Side-chain replacements in a minibinder against maleate isomerase

The target, a maleate isomerase from Actinomycetes, has the sequence MNRGRVGVIVAPPNPSAEPELTRLLGSRADMHVARFPVRPGLSHADRLEGYNAALYAMTDAFGGLRLNAMVMACSEPRYLLGPDEDREQCADLSEATGVPFASSTLATREALDHARVSDIVLVSPYQPWVTELAERFWKSAGINVTQVVQVRAEHGYSSYAVTPAELISQVELAEPPGDAVLLFTGTGMATLPVLARLTRGNDRTLLTSNLCTAWWALSRATGGHVTLSRVPHRRHTQEQEPRRHTA

The starting design, a 93-residue minibinder, has the sequence MSDELKEIIKEYKEKIKDALEDMINDGDNEEGFEEVKEIVKEFKDKIADSDHEDDDEAEDVEIQLFFLLFIVKFGLKEGKNDDLRSIIEIYGF

Predicted starting complex, target first:
């Protein structure tokens, strides 16, 4: 069995990314987690900027552990950057570490591209100013956001506190089209329990940040063959010719 | 887990395995994917119509099948039959 190792970097208060990625990866890959440092007293925006600024150092948190892939299991900080800088930083980190690296937003972009999806309903648990950044992010990435569904926890906007029941109720109230592609943005939401309910009796496709992150990571952790190439399951050693100098 | 639920899970896992093997043999990935998708829908409907709708083990199987469909869909866009055999092995079919 070719069981790879995935390094996962999470925000300190995130209650959902680890449980959901554990369920999705199962026995098919080993998950190793590092948390961003706690920085008390920061505004919301400064905290998000702090996560982005700390990201390069966080890849060192795994030490000498050999990883097949690394993911930043966060969407919110990447919305502050925008899609071009998000992609560029992931590529820089992949090159610097020698390990494929993606944020949850980049993993989601790759899933949308593979599925040939250009239109989404964006389900967002964030404060309106963050949701506006998310909408701009997806539009700048070439994705048409046809509808925005703002979802709230009992005491306000919180991806960490919104429940599956609150997600189901608020999405159904918004009446997205029966063939819509819904993107539940944010690794902090408990979204796996809602998948069956929201696809019952319709042709909807549900994508979540954790689902796309798990897919991206697993495709690089299985078989042990994956680099940054377009062929993630090919065995390099069986099909790679010895390096030779023709001069 | 009840004997009834175990039999339902076993039945649908075998149907999915057979459909994945047919995709490998026939090479018609789009129609094969739609067949797997329909089998998963039938499983969800059978669980929803039964005493098992709120069973944690049934929910876990539904989540795993949803993720399987996701992986099959994106693996099929790469056009690799070896990927499908790896999926069959990884999921324990």
């Amino acid at each position: 069995m070719n069981r790879g190792r995935v390094g996962v970097i999470v925000a300190p208060p995130n209650p959902s990314a680890e449980p959901e990625l554990t369920r999705l990866l199962g026995s098919r890959a080993d998950m190793h987690v590092a948390r961003f440092p706690v920085r008390p007293g920061l505004s919301h925006a400064d905290r998000l900027e702090g996560y982005n600024a700390a990201l390069y150092a966080m890849t060192d948190a795994f030490g000498g552990l050999r990883l097949n892939a690394m993911v930043m299991a966060c969407s919110e900080p990447r919305y502050l950057l925008g899609p071009d800088e998000d992609r560029e930083q992931c590529a820089d980190l992949s090159e610097a570490t020698g390990v494929p690296f993606a944020s949850s937003t980049l993993a989601t972009r790759e899933a949308l591209d593979h599925a040939r999806v250009s239109d989404i309903v964006l389900v967002s648990p964030y404060q309106p100013w963050v949701t506006e950044l998310a909408e701009r992010f997806w539009k700048s990435a070439g994705i048409n956001v046809t509808q925005v569904v703002q979802v709230r926890a009992e005491h306000g906007y919180s991806s960490y506190a919104v429940t599956p029941a609150e997600l189901i109720s608020q999405v159904e109230l918004a009446e997205p089209p029966g063939d819509a592609v819904l993107l539940f943005t944010g690794t902090g939401m408990a979204t796996l329990p809602v998948l069956a309910r929201l696809t019952r009796g319709n042709d909807r496709t549900l994508l979540t940040s954790n689902l796309c992150t798990a897919w991206w990571a697993l495709s690089r952790a299985t078989g042990g063959h994956v680099t940054l190439s377009r062929v993630p399951h090919r065995r390099h050693t069986q099909e790679q010719e010895p390096r030779r100098h023709t001069a | 887990m009840s004997d009834e639920l175990k039999e339902i899970i076993k039945e649908y896992k075998e149907k999915i395995k057979d459909a994945l093997e047919d995709m490998i043999n026939d090479g018609d990935n789009e129609e094969g994917f739609e067949e797997v998708k329909e089998i998963v829908k039938e499983f969800k409907d059978k669980i929803a119509d039964s005493d098992h709708e709120d069973d944690d083990e049934a929910e876990d199987v539904e989540i795993q099948l949803f993720f399987l469909l996701f992986i099959v869909k994106f693996g099929l866009k790469e056009g690799k039959n070896d990927d499908l055999r790896s999926i069959i092995e990884i999921y324990g079919f």

The site on the target is a largely nonpolar surface that includes Leu24, Leu192, Leu207, Leu211 and Trp215, bordered by Arg23, Arg28, His114 and Arg200. The binder lays its third helix across it, with the second and fourth helices and a loop at the edges. All structures and outcomes are computed rather than measured, with each effect inferred from how a predicted interface scores. Each mutant carries replacements in the binder and is compared with the running best, initially the starting design.

With I63M+F66N+Y91K, predicted affinity falls. The mutant cannot be placed reliably on the target, so its contacts are unknown. In the starting design, Ile63 rests against target Leu192, Phe66 against Leu195, Leu206 and Leu211, and Tyr91 against Arg28. Small, polar Asn is plausibly a poor partner for leucines, although any of the replacements could contribute.

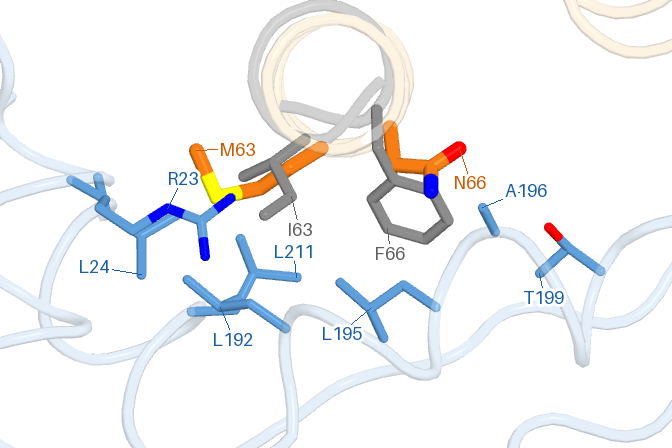
I63M and F66N near target Leu192, Leu195 and Leu211, with old side chains gray, new ones orange and target residues blue. Only one of the repeated predictions is pictured each time, with dashes for its possible hydrogen bonds; only those that persist from model to model count as bonds in the text.

E38K+K41R+I90L outperforms the starting design in silico and becomes the running best. On the second helix, Arg41 forms a salt bridge with target Asp203 that the lysine lacked, perhaps through its longer reach. On the fourth, Leu90 keeps the isoleucine's contacts with target Arg28 and Thr222 and adds Met1. Position 38 has no lasting contact in either form.

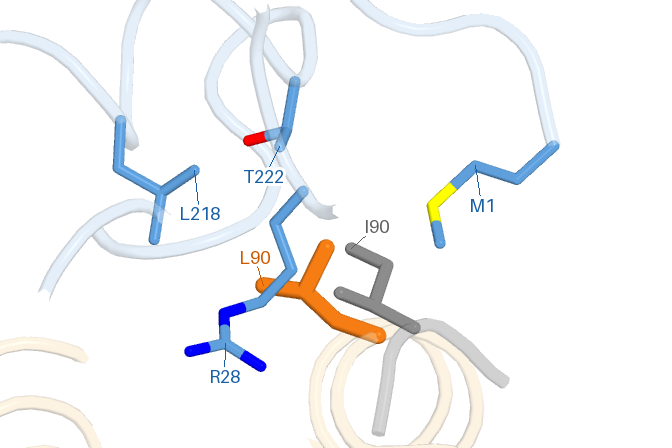
I90L beside target Met1, Arg28 and Thr222.

D60F is expected to hurt. Asp60, on the third helix, forms a salt bridge with target Arg23, whereas Phe only grazes that residue and the binder shifts position. This lone replacement suggests that the arginine is better met by a carboxylate than by a ring.

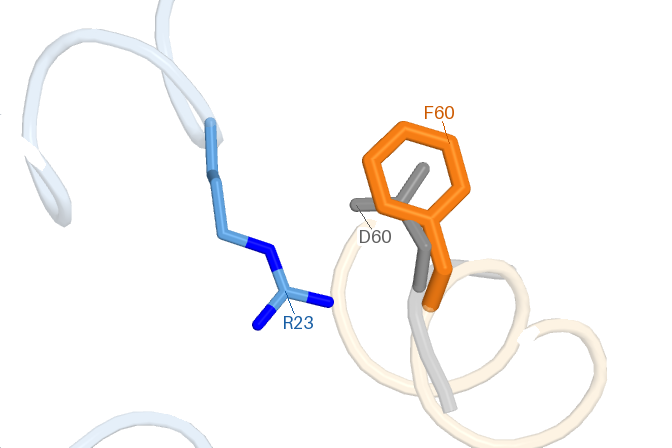
D60F beside target Arg23.

The modelled interaction gets much weaker with E53R+E62K+I63F. Binder Glu62 loses its salt bridge to target Arg200, and neither Lys62 nor Arg53 in the loop finds a partner. Phe63 touches target Arg23 as well as Leu192. Placing positive charges near an arginine is a likely cost, though the larger residue at 63 may share responsibility.

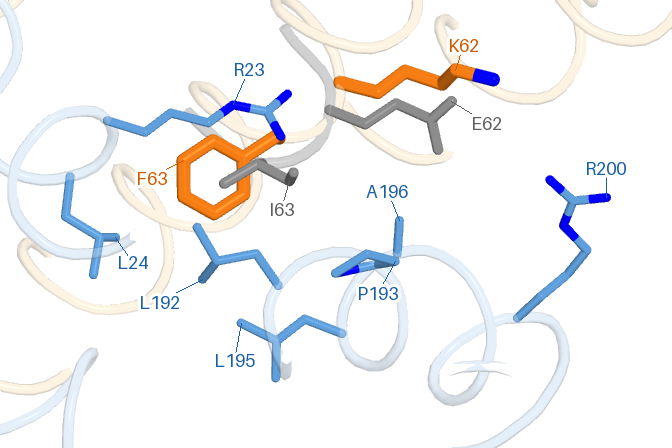
I63F and E62K with target Arg23, Leu192 and Arg200.

Q64N+F67R+S86F is far inferior by the score, and no dependable binding geometry emerges. In the running best, Phe67 sits among target Leu24, Leu211, Ala214, Trp215 and Leu218, a pocket in which a charge would probably be costly to bury. The mutant also gives up Gln64, which hydrogen-bonds to target Arg28 and the Arg23 backbone, and Ser86, which bonds to His225.

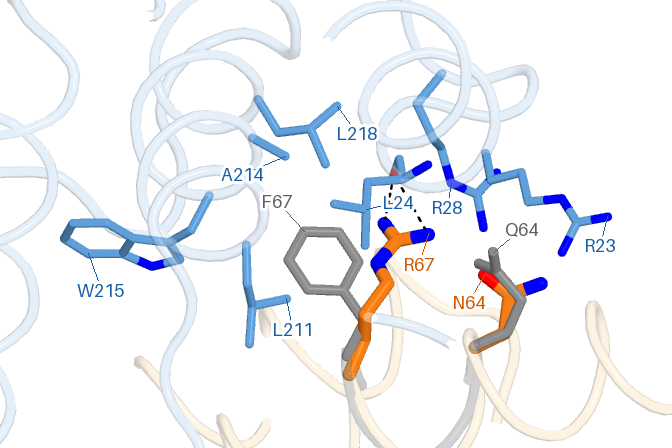
F67R and Q64N with target Arg23, Leu24, Arg28 and Trp215.

K37N+R41K+F67M underperforms in silico. Lys41 retains the salt bridge to target Asp203, and Asn37 loses only a glancing contact with it. Met67 stays in the nonpolar pocket but no longer reaches target Leu218, which suggests that a flexible chain fills the space less well than a ring.

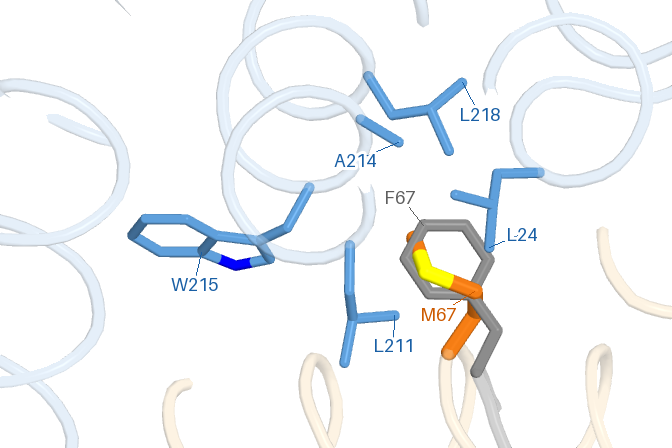
F67M among target Leu24, Leu211, Trp215 and Leu218.

Predicted affinity falls sharply with E53D+I63G+K77S, and the binder's placement becomes uncertain. Glycine removes the side chain that covered target Leu192 and may also loosen the third helix. Binder Lys77 had leaned on target His114, while Glu53 had only brushed Arg200. Their separate effects are unresolved.

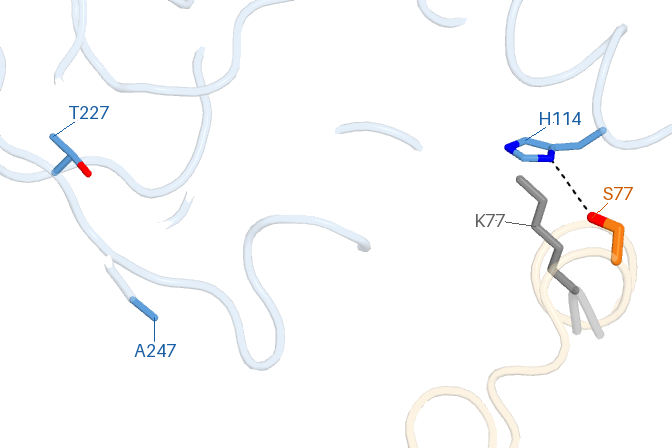
K77S near target His114 and Thr227.

G75K is expected to help, and it is carried forward. Neither Gly nor Lys at this third-helix position makes a persistent contact in these models. Elsewhere, binder Lys44 settles against target Thr199 and Glu78 gains a hydrogen bond to His114, while Phe70 leaves Cys212 and Lys77 leaves His114. The benefit may be indirect, since lysine favors a helix much more than glycine does.

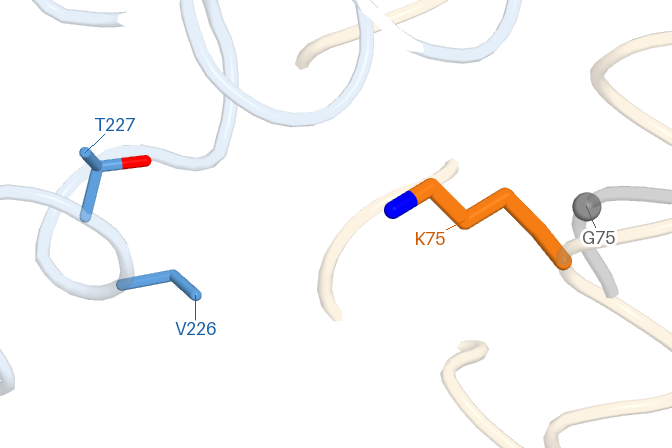
G75K near target Val226 and Thr227.

K44P+E53D+F74Y leaves predicted affinity about level, and the running best stands. Pro44 gives up the lysine's hydrogen bonds to target Thr199 and touches Ala196, while Asp53 loses hold of Arg200. Tyr74 keeps the phenylalanine's contacts and adds a hydrogen bond to the backbone of target Ala111. Binder Arg41 exchanges its salt bridge for bonds to the target backbone, so gains may be offsetting losses.

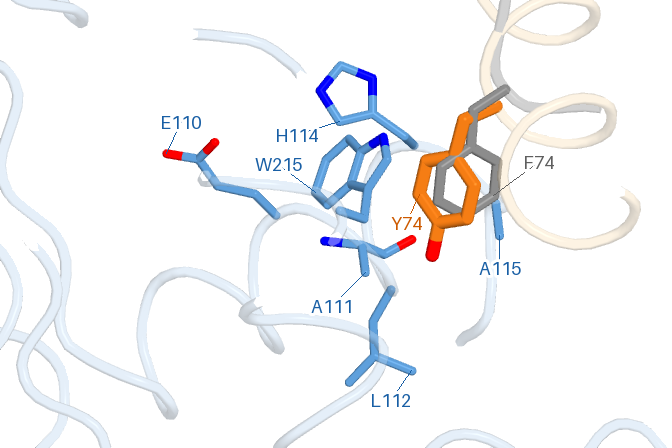
F74Y among target Ala111, His114, Ala115 and Trp215.

A48Q+F67W+K77E scores much like the running best and is not retained. Trp67 preserves the contacts of Phe67 and adds a hydrogen bond to the backbone of target Leu24, so the pocket appears to accept a larger ring. Gln48 lies against target Arg200, and Glu77 removes a like-charge pairing with Arg116. However, binder Glu59 and Gln64 lose their bonds to target Arg23.

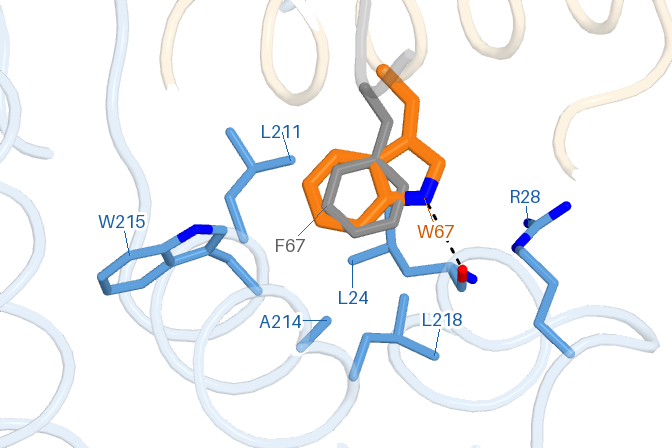
F67W among target Leu24, Leu211, Trp215 and Leu218.

I63L+L90Y+Y91E greatly weakens the modelled interaction. Tyr90 leaves target Thr222 and hydrogen-bonds to Ser27 and the Arg28 backbone, while Glu91 trades ring contact with Arg28 for a salt bridge. Leu63 touches target Arg23 as well as Leu192, and binder Glu59 loses Arg23 and Pro193. The new polar bonds apparently fail to compensate for the disturbed packing.

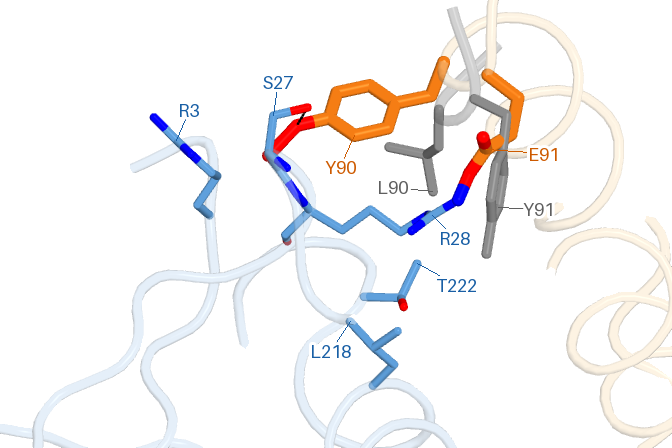
L90Y and Y91E with target Ser27, Arg28 and Thr222.

Predicted affinity rises with E53A+F74T+Y91F, which becomes the running best. Thr74 covers less of the target than Phe did, but stays against His114 and Trp215 and hydrogen-bonds to the latter. Binder Phe70 now reaches target Ala111, perhaps using the vacated room. Ala53 loses the salt bridge to target Arg200 but keeps a backbone hydrogen bond, and Phe91 lies against Arg28 as Tyr did. No replacement can be credited alone.

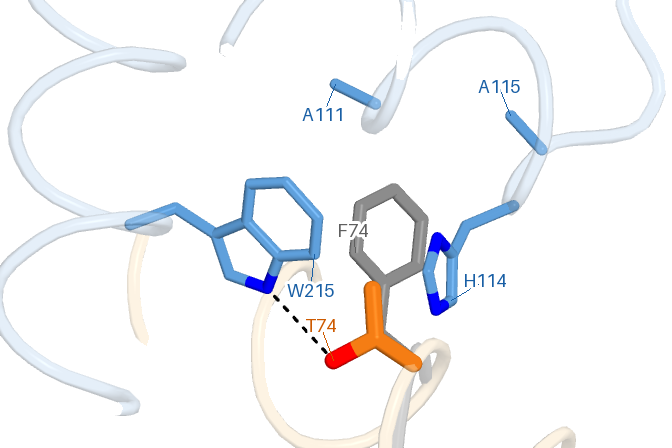
F74T with target Ala111, His114 and Trp215.

E59V+I71F+T74Y underperforms by a wide margin in silico. Val59 cannot make the glutamate's salt bridge to target Arg23. Phe71 presses on target Trp215, Leu218 and Ser219, where Ile made scant contact, and Tyr74 lacks the threonine's bond to Trp215. Because Tyr74 appeared earlier in a neutral mutant, the lost charge or crowding by the added rings together is a likelier explanation than tyrosine alone.

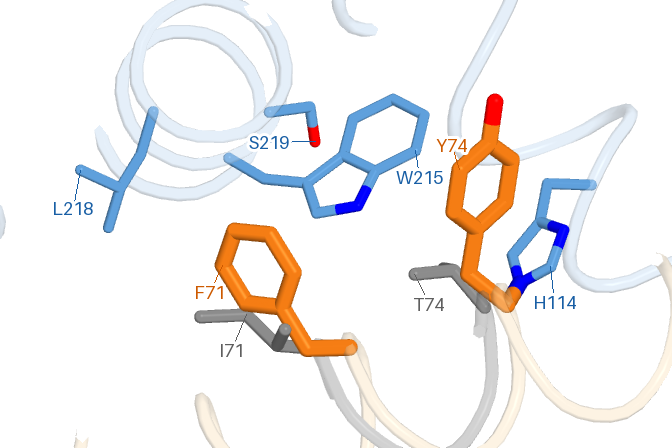
T74Y and I71F with target His114, Trp215, Leu218 and Ser219.

F67V+K77R+L90Y is expected to hurt considerably. Val67 only skims the target leucines that Phe67 fitted against, probably leaving the pocket underfilled. Arg77 bonds to the backbone of target His114 but keeps a positive charge near Arg116. Tyr90 retains contact with target Arg28 and Thr222 and adds Met1, yet loses the backbone hydrogen bond that Leu90 made to Arg28.

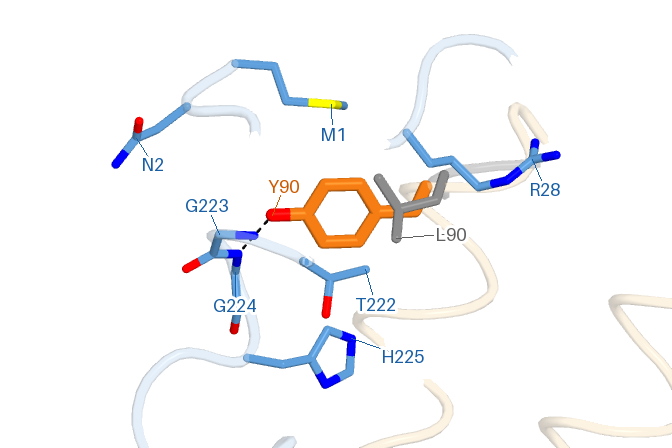
L90Y beside target Met1, Arg28 and Thr222.

S86N makes no appreciable difference to the score, so Ser86 stays. In this background neither residue holds a contact with the target, consistent with a fourth-helix position that tolerates either small polar side chain.

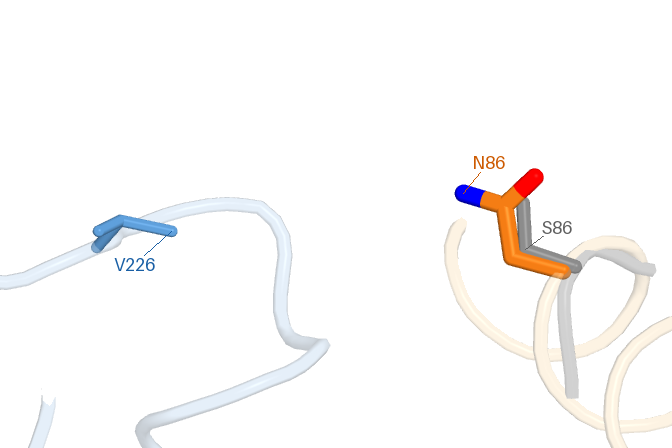
S86N near target Val226.

With R41E+A53N+E62S, predicted affinity drops steeply. Glu41 loses the salt bridge to target Asp203, which it would tend to repel, while Ser62 and Asn53 both release Arg200. Binder Asp45 and Asp49 pair with that arginine instead, but Lys44 loses its grip on target Thr199. The substitute bridges seem insufficient to replace the original arrangement.

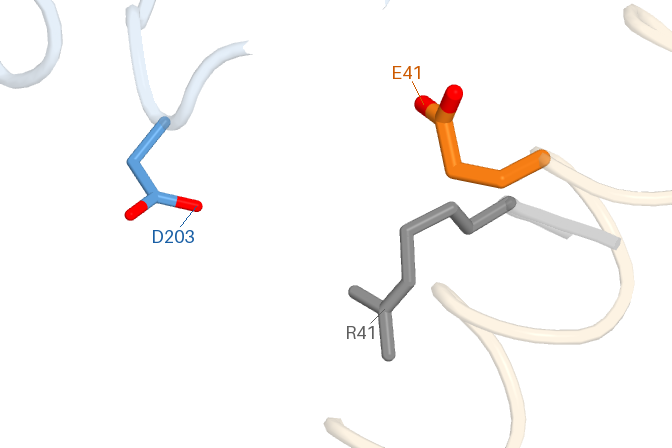
R41E near target Asp203.

F70Q is markedly inferior by the score. Phe70, on the third helix, spans target Ala111, Leu207 and Trp215, whereas Gln keeps only Trp215, with a backbone hydrogen bond. Binder Phe66 also loses target Leu206, and Glu78 loses His114. As the only replacement, it indicates that this patch favors a large nonpolar group, which may also steady neighboring contacts.

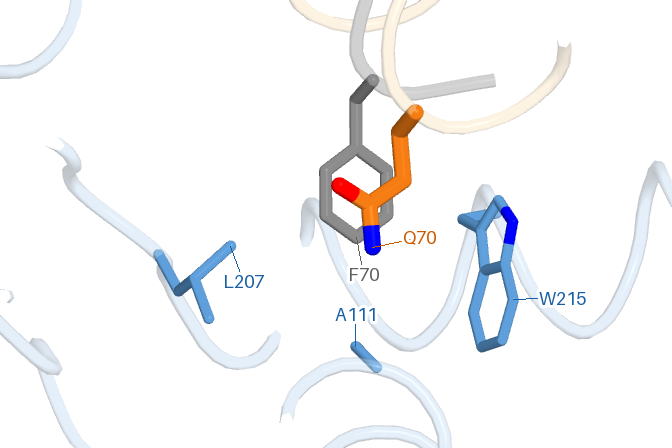
F70Q among target Ala111, Leu207 and Trp215.

The modelled interaction gets stronger with V40A+K73L+E78Q, and these replacements are kept. Gln78 hydrogen-bonds to the backbone of target His114, where Glu bonded to the side chain. Leu73 lightly touches target Ala115, which Lys did not, and position 40 remains out of contact. Binder Thr74 gains target Ala115, Phe91 gains Leu218, and Lys77 no longer sets its charge close to Arg116. A better fit at this edge is plausible, though the individual contributions are unknown.

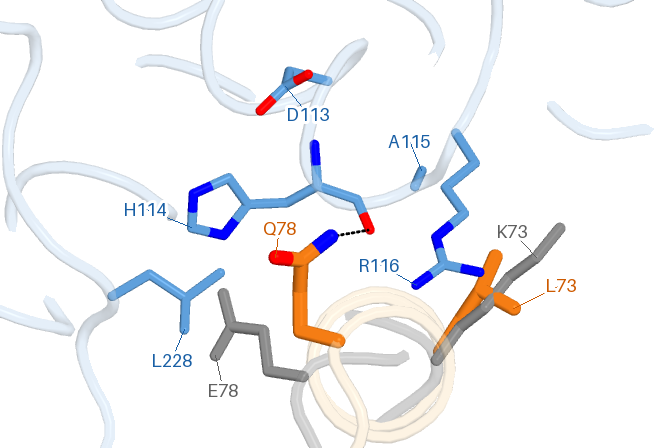
E78Q and K73L near target His114, Ala115 and Arg116, with the old binder laid onto the new pose.

This mutant is the overall best, far superior to the starting design by the score and with a confidently predicted interface. It carries E38K+V40A+K41R+E53A+K73L+F74T+G75K+E78Q+I90L+Y91F, and in its model Lys75 reaches the backbone of target Val226. Its sequence is MSDELKEIIKEYKEKIKDALEDMINDGDNEEGFEEVKKIAREFKDKIADSDHADDDEAEDVEIQLFFLLFIVLTKLKQGKNDDLRSIIELFGF

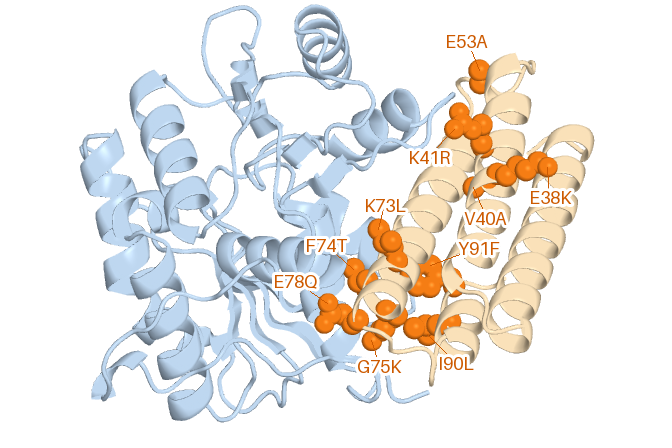
The final complex, with the target pale blue, the binder pale orange and side chains that differ from the start as orange spheres.

The predictions favor a nonpolar core on the binder's third helix. Phe70 covers target Leu207 and Trp215, and Phe67 fills the pocket between Leu24 and Leu218, where Trp also appears tolerated. Ile63 and Phe66 cover the leucines around target Leu192 and Leu211. Every mutant that alters either one scores lower, although neither is tested alone.

Around this core, the predictions favor complementary charges: acidic residues at binder positions 59 and 60 for target Arg23, Glu62 for Arg200, and a basic residue at 41 for Asp203. Lys is preferred to Gly at 75. The best design also presents the uncharged polar Thr74 and Gln78 to target Trp215 and His114, and the nonpolar Leu90 and Phe91 to Arg28, though these arrive alongside other replacements. The changes to avoid are those associated with weaker predicted binding: small or polar residues in the core, loss of the acids facing target Arg23 or of Glu62, an acid at 41, and Tyr at 90.